Redesigning a minibinder for a CoA pyrophosphatase

Our target is a CoA pyrophosphatase from Acidobacteriota.

The target sequence: MADSNLRVVGPGVPDAAAPLLPAMNSADIRRRLAGHEPRILPPAEFEASVAMVLRPSAAGPEALFIERARKPSDPWSGQMALPGGRHDETDRDLRHTAERETVEEVGLSLEGARLIGRLDDQAGQRAGQGRRLRIAAFVYEVDADTGNDLVVNYEVAEAFWVPLAWFEERSRVIDYRHPPSPEVSFPGVVVGDPDRHIVWGLTFRFLAAFFEILGRRFAAGG

The starting binder, 90 residues long: MEIVEVDLPPEDVNDKEAIEKKINEELKKLLGIDDEPYGFRLPGYRVNDDGDITLRDPLNDDQFDDGDDDQIYVVVEKDKIKIIKRPPPQ

Predicted starting complex, target first:
């Protein structure tokens, strides 16, 4: 006869299952990031960084995302991203790069923000040149009243705050088919308009790394 | 279009570090990088027990790439890794 304590064996848990962990909160995020020793890649000829900007809200912590402006001549344009950009020779370091780009793209100063950690560096590429791009991600915390009046520049179509809890919701996971490569699909997380606001690619990798540090389930996998 | 396929021995199919190492070795060759590891990091994910594809990951990103760069994808399947390099869109 079937005994008590049998574990479910088979395809994954239904999407309707509630999260097993308590609601996410800012103090736990700070503690987890403080305990994380980031993997730092060797310096590269091409370097960039992004800012993961967190703010508390009544529905839990939120992160700032941008939808990059679409360019008809660039079929990769219009991706969901964290604020950021390439290192400029005027930047003191990659942290300054992330802070400068955040001001330029969404009008948000991070000079008074709390730096609460750094994610593992990611490798990118300058395809066609055989050279590495190193991409750092710095995690900042701002006050709940911050970022209600963002001002985007020409590179940004829209900026908005996304509850971090949405990345735990399996019902938001899609198999995204990017038009320039319709034969290939990528895992994505819908964070707004399902036709536009999909987190995939590099931004997906940073979110997955962030949730791994938190010990929480990222909706597209572990 | 250029496709590099590398078989995964059964002992490696659930070994994130072994898979990551193989991806980095092949990216280094494909891109002509002599001395440094490429530094690709696999995101946290699950490999399906029934052998389905579990990860496809673009290396390109419009935030940092110029629009005329080659497109490179990493695909991890249960028994192989594929690295796909395509010319940029015309």

All structures and binding effects here are model predictions, so experiments might show something different.

1. P89F likely makes the binder neither tighter nor looser than the parent, our starting design. Position 89 sits in the binder's C-terminal tail, where the proline rests against the target's P75. The phenylalanine lies against the target's W76 and P180 instead. An aromatic ring is a natural partner for both, but one contact seems simply to be traded for another, and we keep the parent.

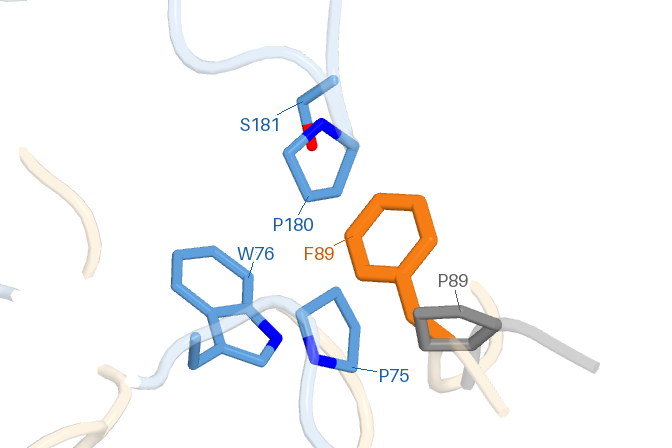
P89F near the target's P75, W76 and P180, with the old side chain in gray, the new one in orange and target residues in blue. These views use one predicted model apiece and draw its polar contacts as dashes; only those that persist from model to model count as bonds in the text.

2. The complex formed by the target and the binder bearing D57V+Q63E is likely tighter than with the parent. In the binder's third strand, D57 forms a salt bridge with the target's R205; valine gives up that charge pair but still leans on the arginine. In the following loop, Q63 hydrogen-bonds to the backbone of the target's L82 and G84, whereas glutamate forms a salt bridge with the target's R68. The gain could come from that new pairing or from valine's liking for strands, and we cannot separate the two. This mutant becomes the parent.

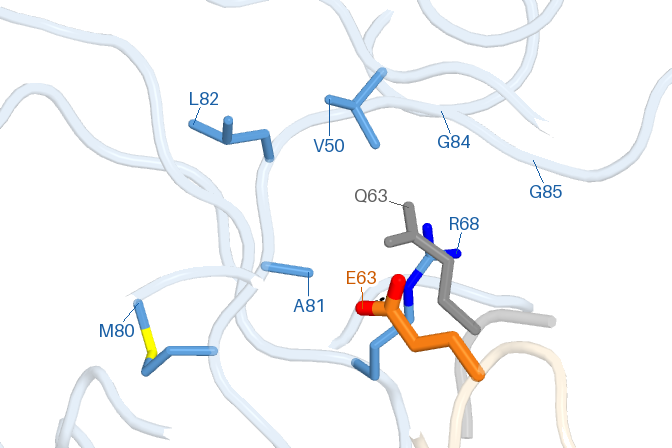
Q63E beside the target's R68, L82 and G84.

3. The interaction made by the E20I+I53Y+F64L mutant is predicted to lose a great deal of strength against the parent. No reliable bound arrangement emerges, so we can only ask what is at stake. The binder's E20, in the first helix, pairs with the target's R39, which isoleucine cannot do, while I53 has no lasting contact. The binder's F64 reaches from a loop into a largely hydrophobic pocket lined by the target's A48, G85, L133, I135 and L202. Leucine may fill it poorly, though any of the edits could be responsible. The parent stays.

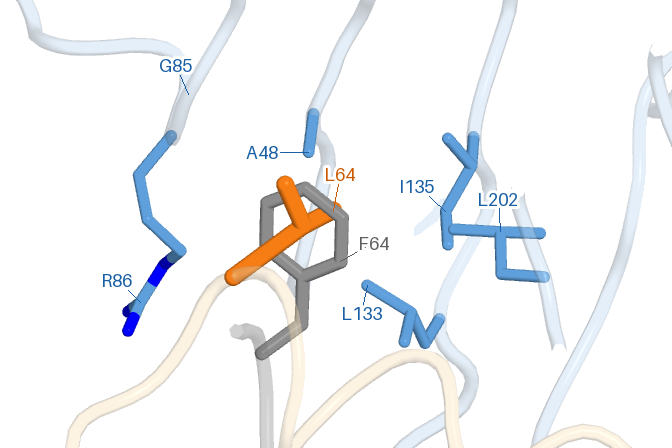
F64L among the target's A48, G85, L133, I135 and L202.

4. The thing to know about E63R is that it is predicted to strengthen the interaction with the target. That may surprise you, because it replaces a salt bridge to the target's R68 with a positive charge right beside it. But the arginine lies along R68 and hydrogen-bonds to the backbone of the target's L82 and G84, as the original glutamine did. Meanwhile, the binder's neighbouring D62 regains its own salt bridge with R68. Arginine can donate hydrogen bonds to backbone carbonyls and glutamate cannot, which plausibly outweighs the repulsion. We carry R63 forward.

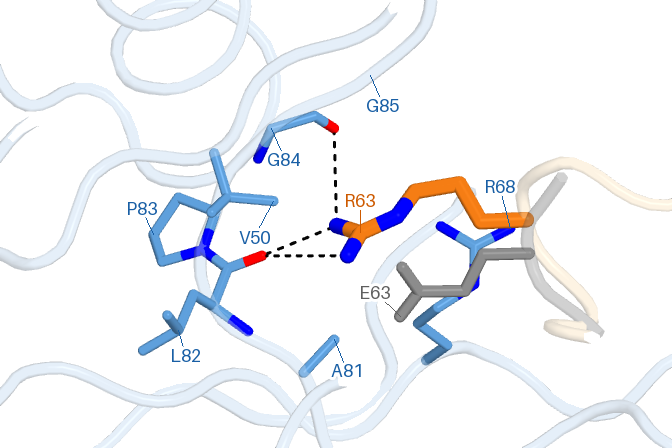
E63R with the target's R68, L82, P83 and G84.

5. Let's talk about L59M+D69E+D70Y. It is expected to hurt binding badly, and the mutant finds no convincing placement on the target. All three positions are in binder loops. In the parent, L59 grazes the target's G124, Q125 and R205, D70 grazes its Q125, and D69 hydrogen-bonds to the backbone of its A127. Each replacement is longer or bulkier, so crowding or a misplaced hydrogen bond is conceivable, but we cannot single out an edit. We keep the parent.

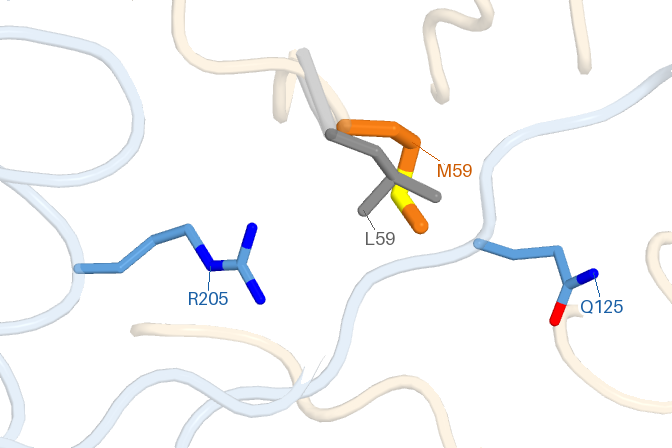
L59M near the target's Q125 and R205.

6. The likely effect of L31F+T54K+F64E is that binding gets much weaker. The binder's position 31, in the first helix, only brushes the target before and after, and position 54, in the third strand, makes no steady contact either way. The conspicuous change is at 64, where glutamate forms a salt bridge with the target's R86 but abandons the hydrophobic pocket. The binder shifts, and its Y38 loses a hydrogen bond to the backbone of the target's G124. A charge pair is probably a poor substitute for a buried ring, although the other edits may contribute. The parent stands.

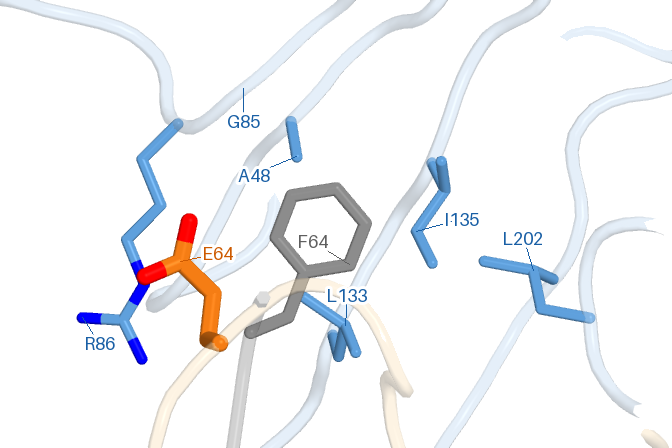
F64E with the target's R86, A48, L133, I135 and L202.

7. F40Y+P89V likely makes the binder far looser than the parent. Yet both loop positions keep their partners: residue 40 still lies against the target's R205, and residue 89 against its P180. Elsewhere, the binder's E20 loses its salt bridge with the target's R39 and its I33 leaves the target's G130, while some other contacts form. These changes do not readily explain so large a drop. We take neither edit.

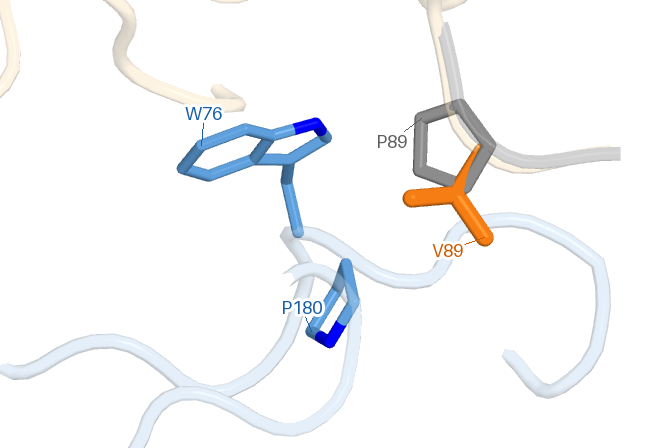
P89V next to the target's W76 and P180.

8. The complex formed with the binder bearing I33L+P43A+D79N is likely much tighter than with the parent. All three edits are in binder loops. Leucine 33 meets the target's G130 just as isoleucine did, and position 79 stays out of steady contact. At 43, proline touches the target's F204, whereas alanine touches R205 in the same helix. Around these edits, the binder's E36 reaches the target's R132, its Y45 hydrogen-bonds to the target's E212, and its R46 settles against the target's G221. Removing a rigid proline may let this stretch fit more closely, but no mutant tests that alone. All three edits enter the parent.

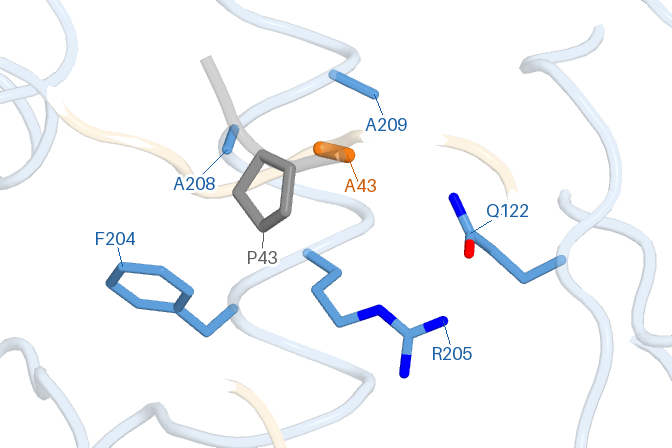
P43A beside the target's F204, R205, A208 and A209.

9. The interaction made by the D69L mutant is predicted to lose much of the parent's strength, with no dependable bound structure. Here we can assign the effect to a single edit. The binder's D69 lies against the target's R126 and hydrogen-bonds to the backbone of A127 and G128 in a target loop. Leucine has a similar branched shape but no polar atoms in its side chain. A short carboxylate therefore seems well suited to holding this loop, which also fits the earlier loss with the mutant containing D69E. We keep the aspartate.

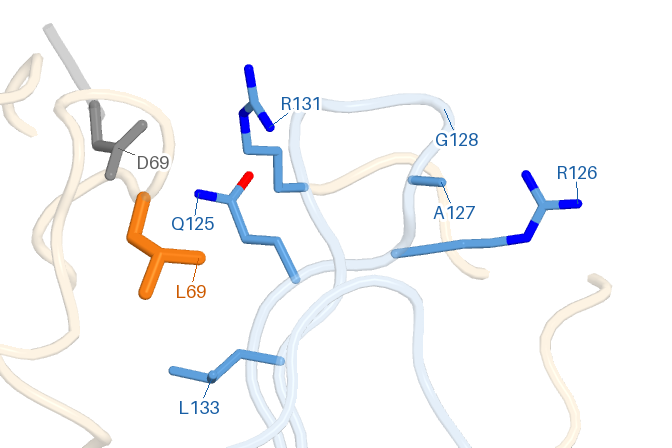
D69L by the target's R126, A127 and G128.

10. The thing to know about L59R is that it is expected to weaken the interaction severely. The binder's L59 makes only glancing contact with the target's A123, G124, Q125 and R205, yet with arginine there the complex can no longer be modelled with confidence. Perhaps a longer side chain does not fit, or disturbs the binder's loop, either of which could also apply to L59M. A positive charge near the target's R205 may add to the cost. Light contact, then, does not mean a position is free to change, and leucine stays.

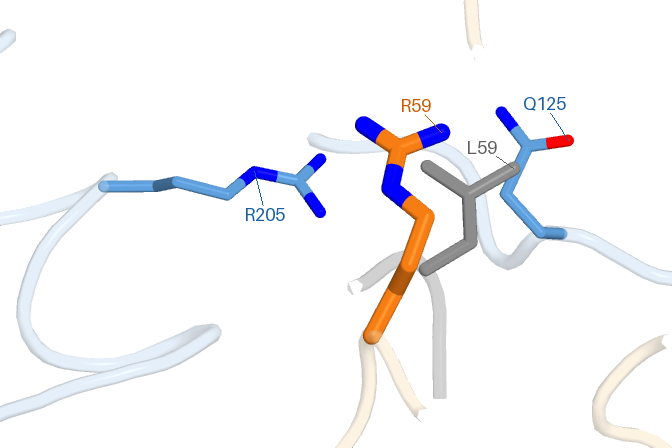
L59R near the target's Q125 and R205.

11. Let's talk about Y38F+R41P+F64I, all in binder loops. It is predicted to hurt binding. Without its hydroxyl, residue 38 loses the hydrogen bond to the backbone of the target's G124 and scarcely touches it. Proline 41 removes a like charge from beside the target's R39 and meets the target's L41 and Q122 instead. Isoleucine 64 still reaches the target's L133 and I135, but not A48, G85 or L202. The lost hydrogen bond and the partly emptied pocket are both plausible causes, and the parent is unchanged.

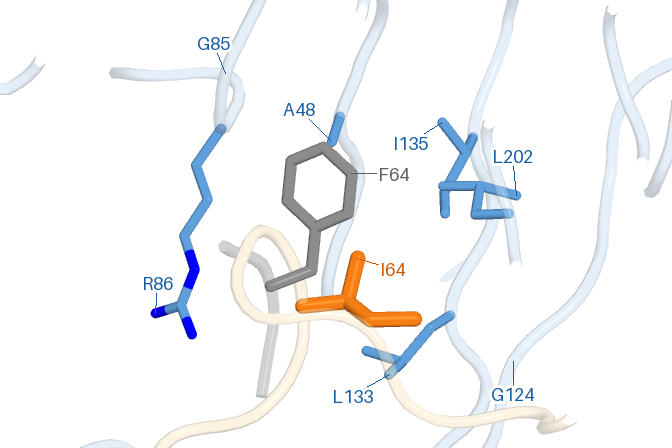
F64I among the target's A48, G85, L133, I135 and L202.

12. The likely effect of R46T+P58V+I84R is that binding gets far weaker, and no trustworthy complex appears. In the parent, R46 in the second strand lies against the target's last residues, G221 and G222, and I84 only skims the target's E183 and V184. The binder's P58 nestles against the target's F186, W200 and G201, with its backbone hydrogen-bonded to the target's R205. Proline both stacks well on aromatic rings and fixes the backbone, so its loss is a reasonable suspect, though an unproven one. We stay with the parent.

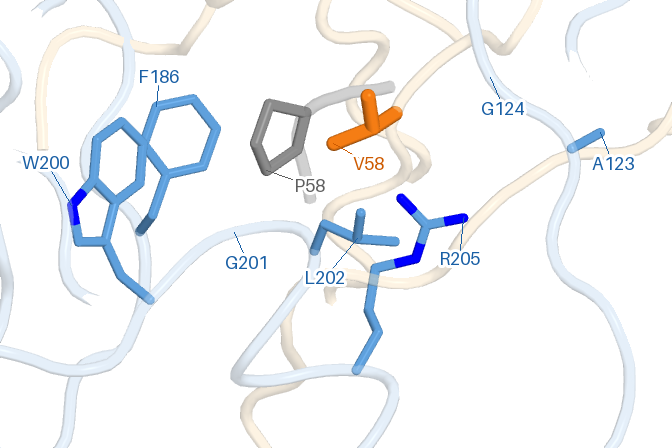
P58V, laid onto the parent's pose, with the target's F186, W200, G201 and R205.

13. E20L+P89K likely makes the binder much looser than the parent. Leucine cannot keep the salt bridge from the binder's position 20 to the target's R39, and lysine at 89 leaves the target's W76 and P180. Neither finds a lasting new partner. The binder shifts, also losing the contact from its E36 to the target's R132 and the hydrogen bond from its Y38. Either edit, or both, may have released an outer anchor, and we keep neither.

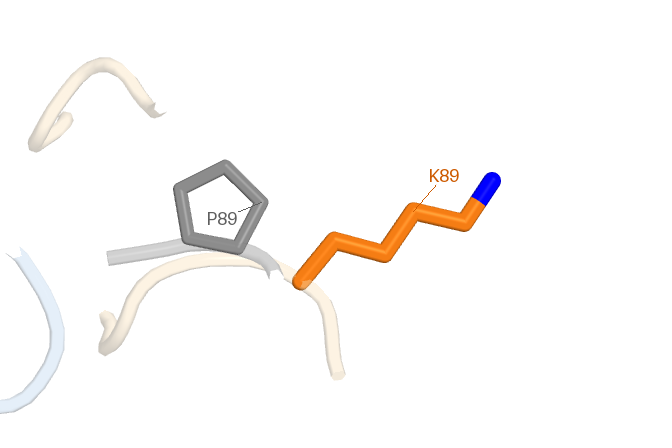
P89K, with the old binder laid onto the new pose and no target residue close enough to be drawn.

14. The complex formed with the binder bearing Y45I+R46Q+V47K is likely looser than with the parent. These edits run into the binder's second strand. Isoleucine cannot make the tyrosine's hydrogen bond to the target's E212, although the backbone of the binder's G44 picks one up. Glutamine 46 moves from the target's G221 and G222 to its F218, and lysine 47 lacks the backbone-to-backbone hydrogen bond that valine makes with the target's G221. The replacement contacts apparently do not repay those lost, so the parent remains.

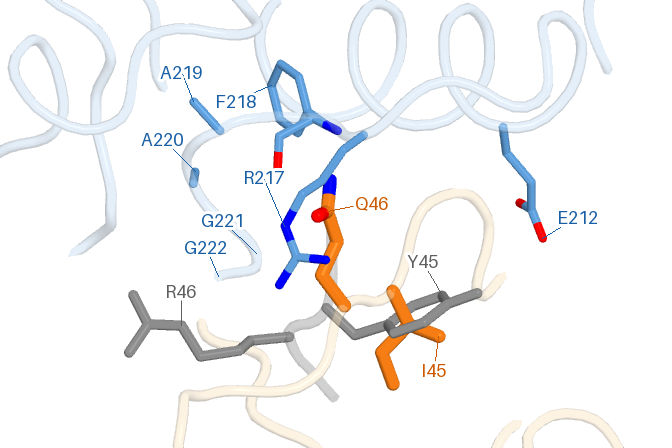
R46Q and Y45I with the target's E212, F218, G221 and G222.

15. The interaction made by the E20M+A43E+D65P mutant is predicted to lose considerable strength, and its position on the target is left uncertain. Methionine cannot form the salt bridge with the target's R39. Glutamate 43 might seem a good partner for the target's R205, but it needs more room than alanine, and the target's D120 and D121 are nearby. The binder's D65 only brushes the target's R86 and Q125, yet a proline there could distort the loop carrying F64. We cannot tell which matters most, and the parent stays.

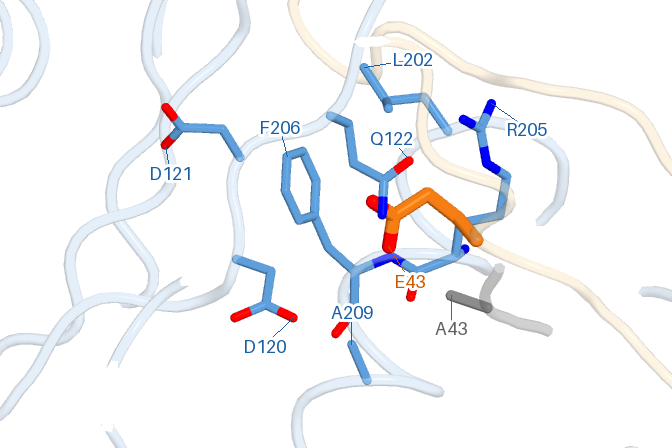
A43E, laid onto the parent's pose, with the target's D120, D121, Q122 and R205.

The best design overall is thus mutant 8, which differs from the start by I33L+P43A+D57V+Q63R+D79N. It is predicted to bind far better than the start, with a confidently modelled interface.

Its sequence: MEIVEVDLPPEDVNDKEAIEKKINEELKKLLGLDDEPYGFRLAGYRVNDDGDITLRVPLNDDRFDDGDDDQIYVVVEKNKIKIIKRPPPQ

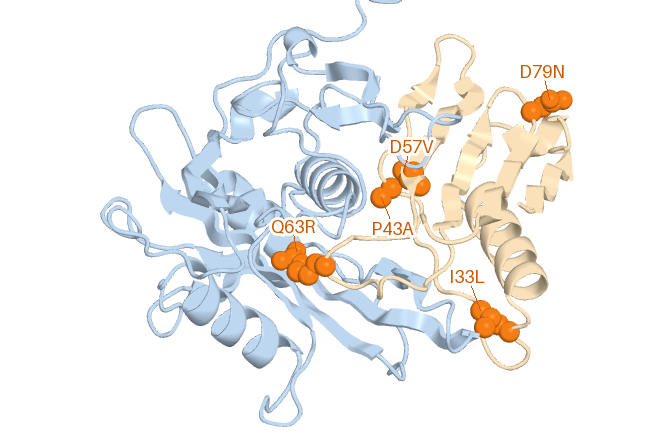
The whole final complex, with the target in pale blue, the binder in pale orange and side chains that differ from the start as orange spheres.

So what does this target want from a binder? The predictions favor an interface centred on binder residues 57 to 69. They favor phenylalanine at 64 for the hydrophobic pocket and proline at 58 against the target's F186 and W200, though both were changed only alongside other edits. The clearest evidence comes from single edits: arginine over glutamate at 63, where it bonds to the target's backbone, aspartate at 69 for the target's A127 and G128, and leucine over arginine at 59. Acidic side chains at binder positions 62 and 66 complement the target's R68, R86 and R126.

Around that centre, and less certainly, the predictions favor valine at 57 and a small residue at 43 against the target's R205, glutamate at 20 for its R39, tyrosine hydroxyls at 38 and 45, and R46 and V47 along the target's C terminus. Position 89 accepts proline or phenylalanine. They argue against smaller or charged residues at 64, a hydrophobic residue in place of D69, longer side chains at 59, and choosing a residue for its charge alone when the target's backbone offers hydrogen bonds.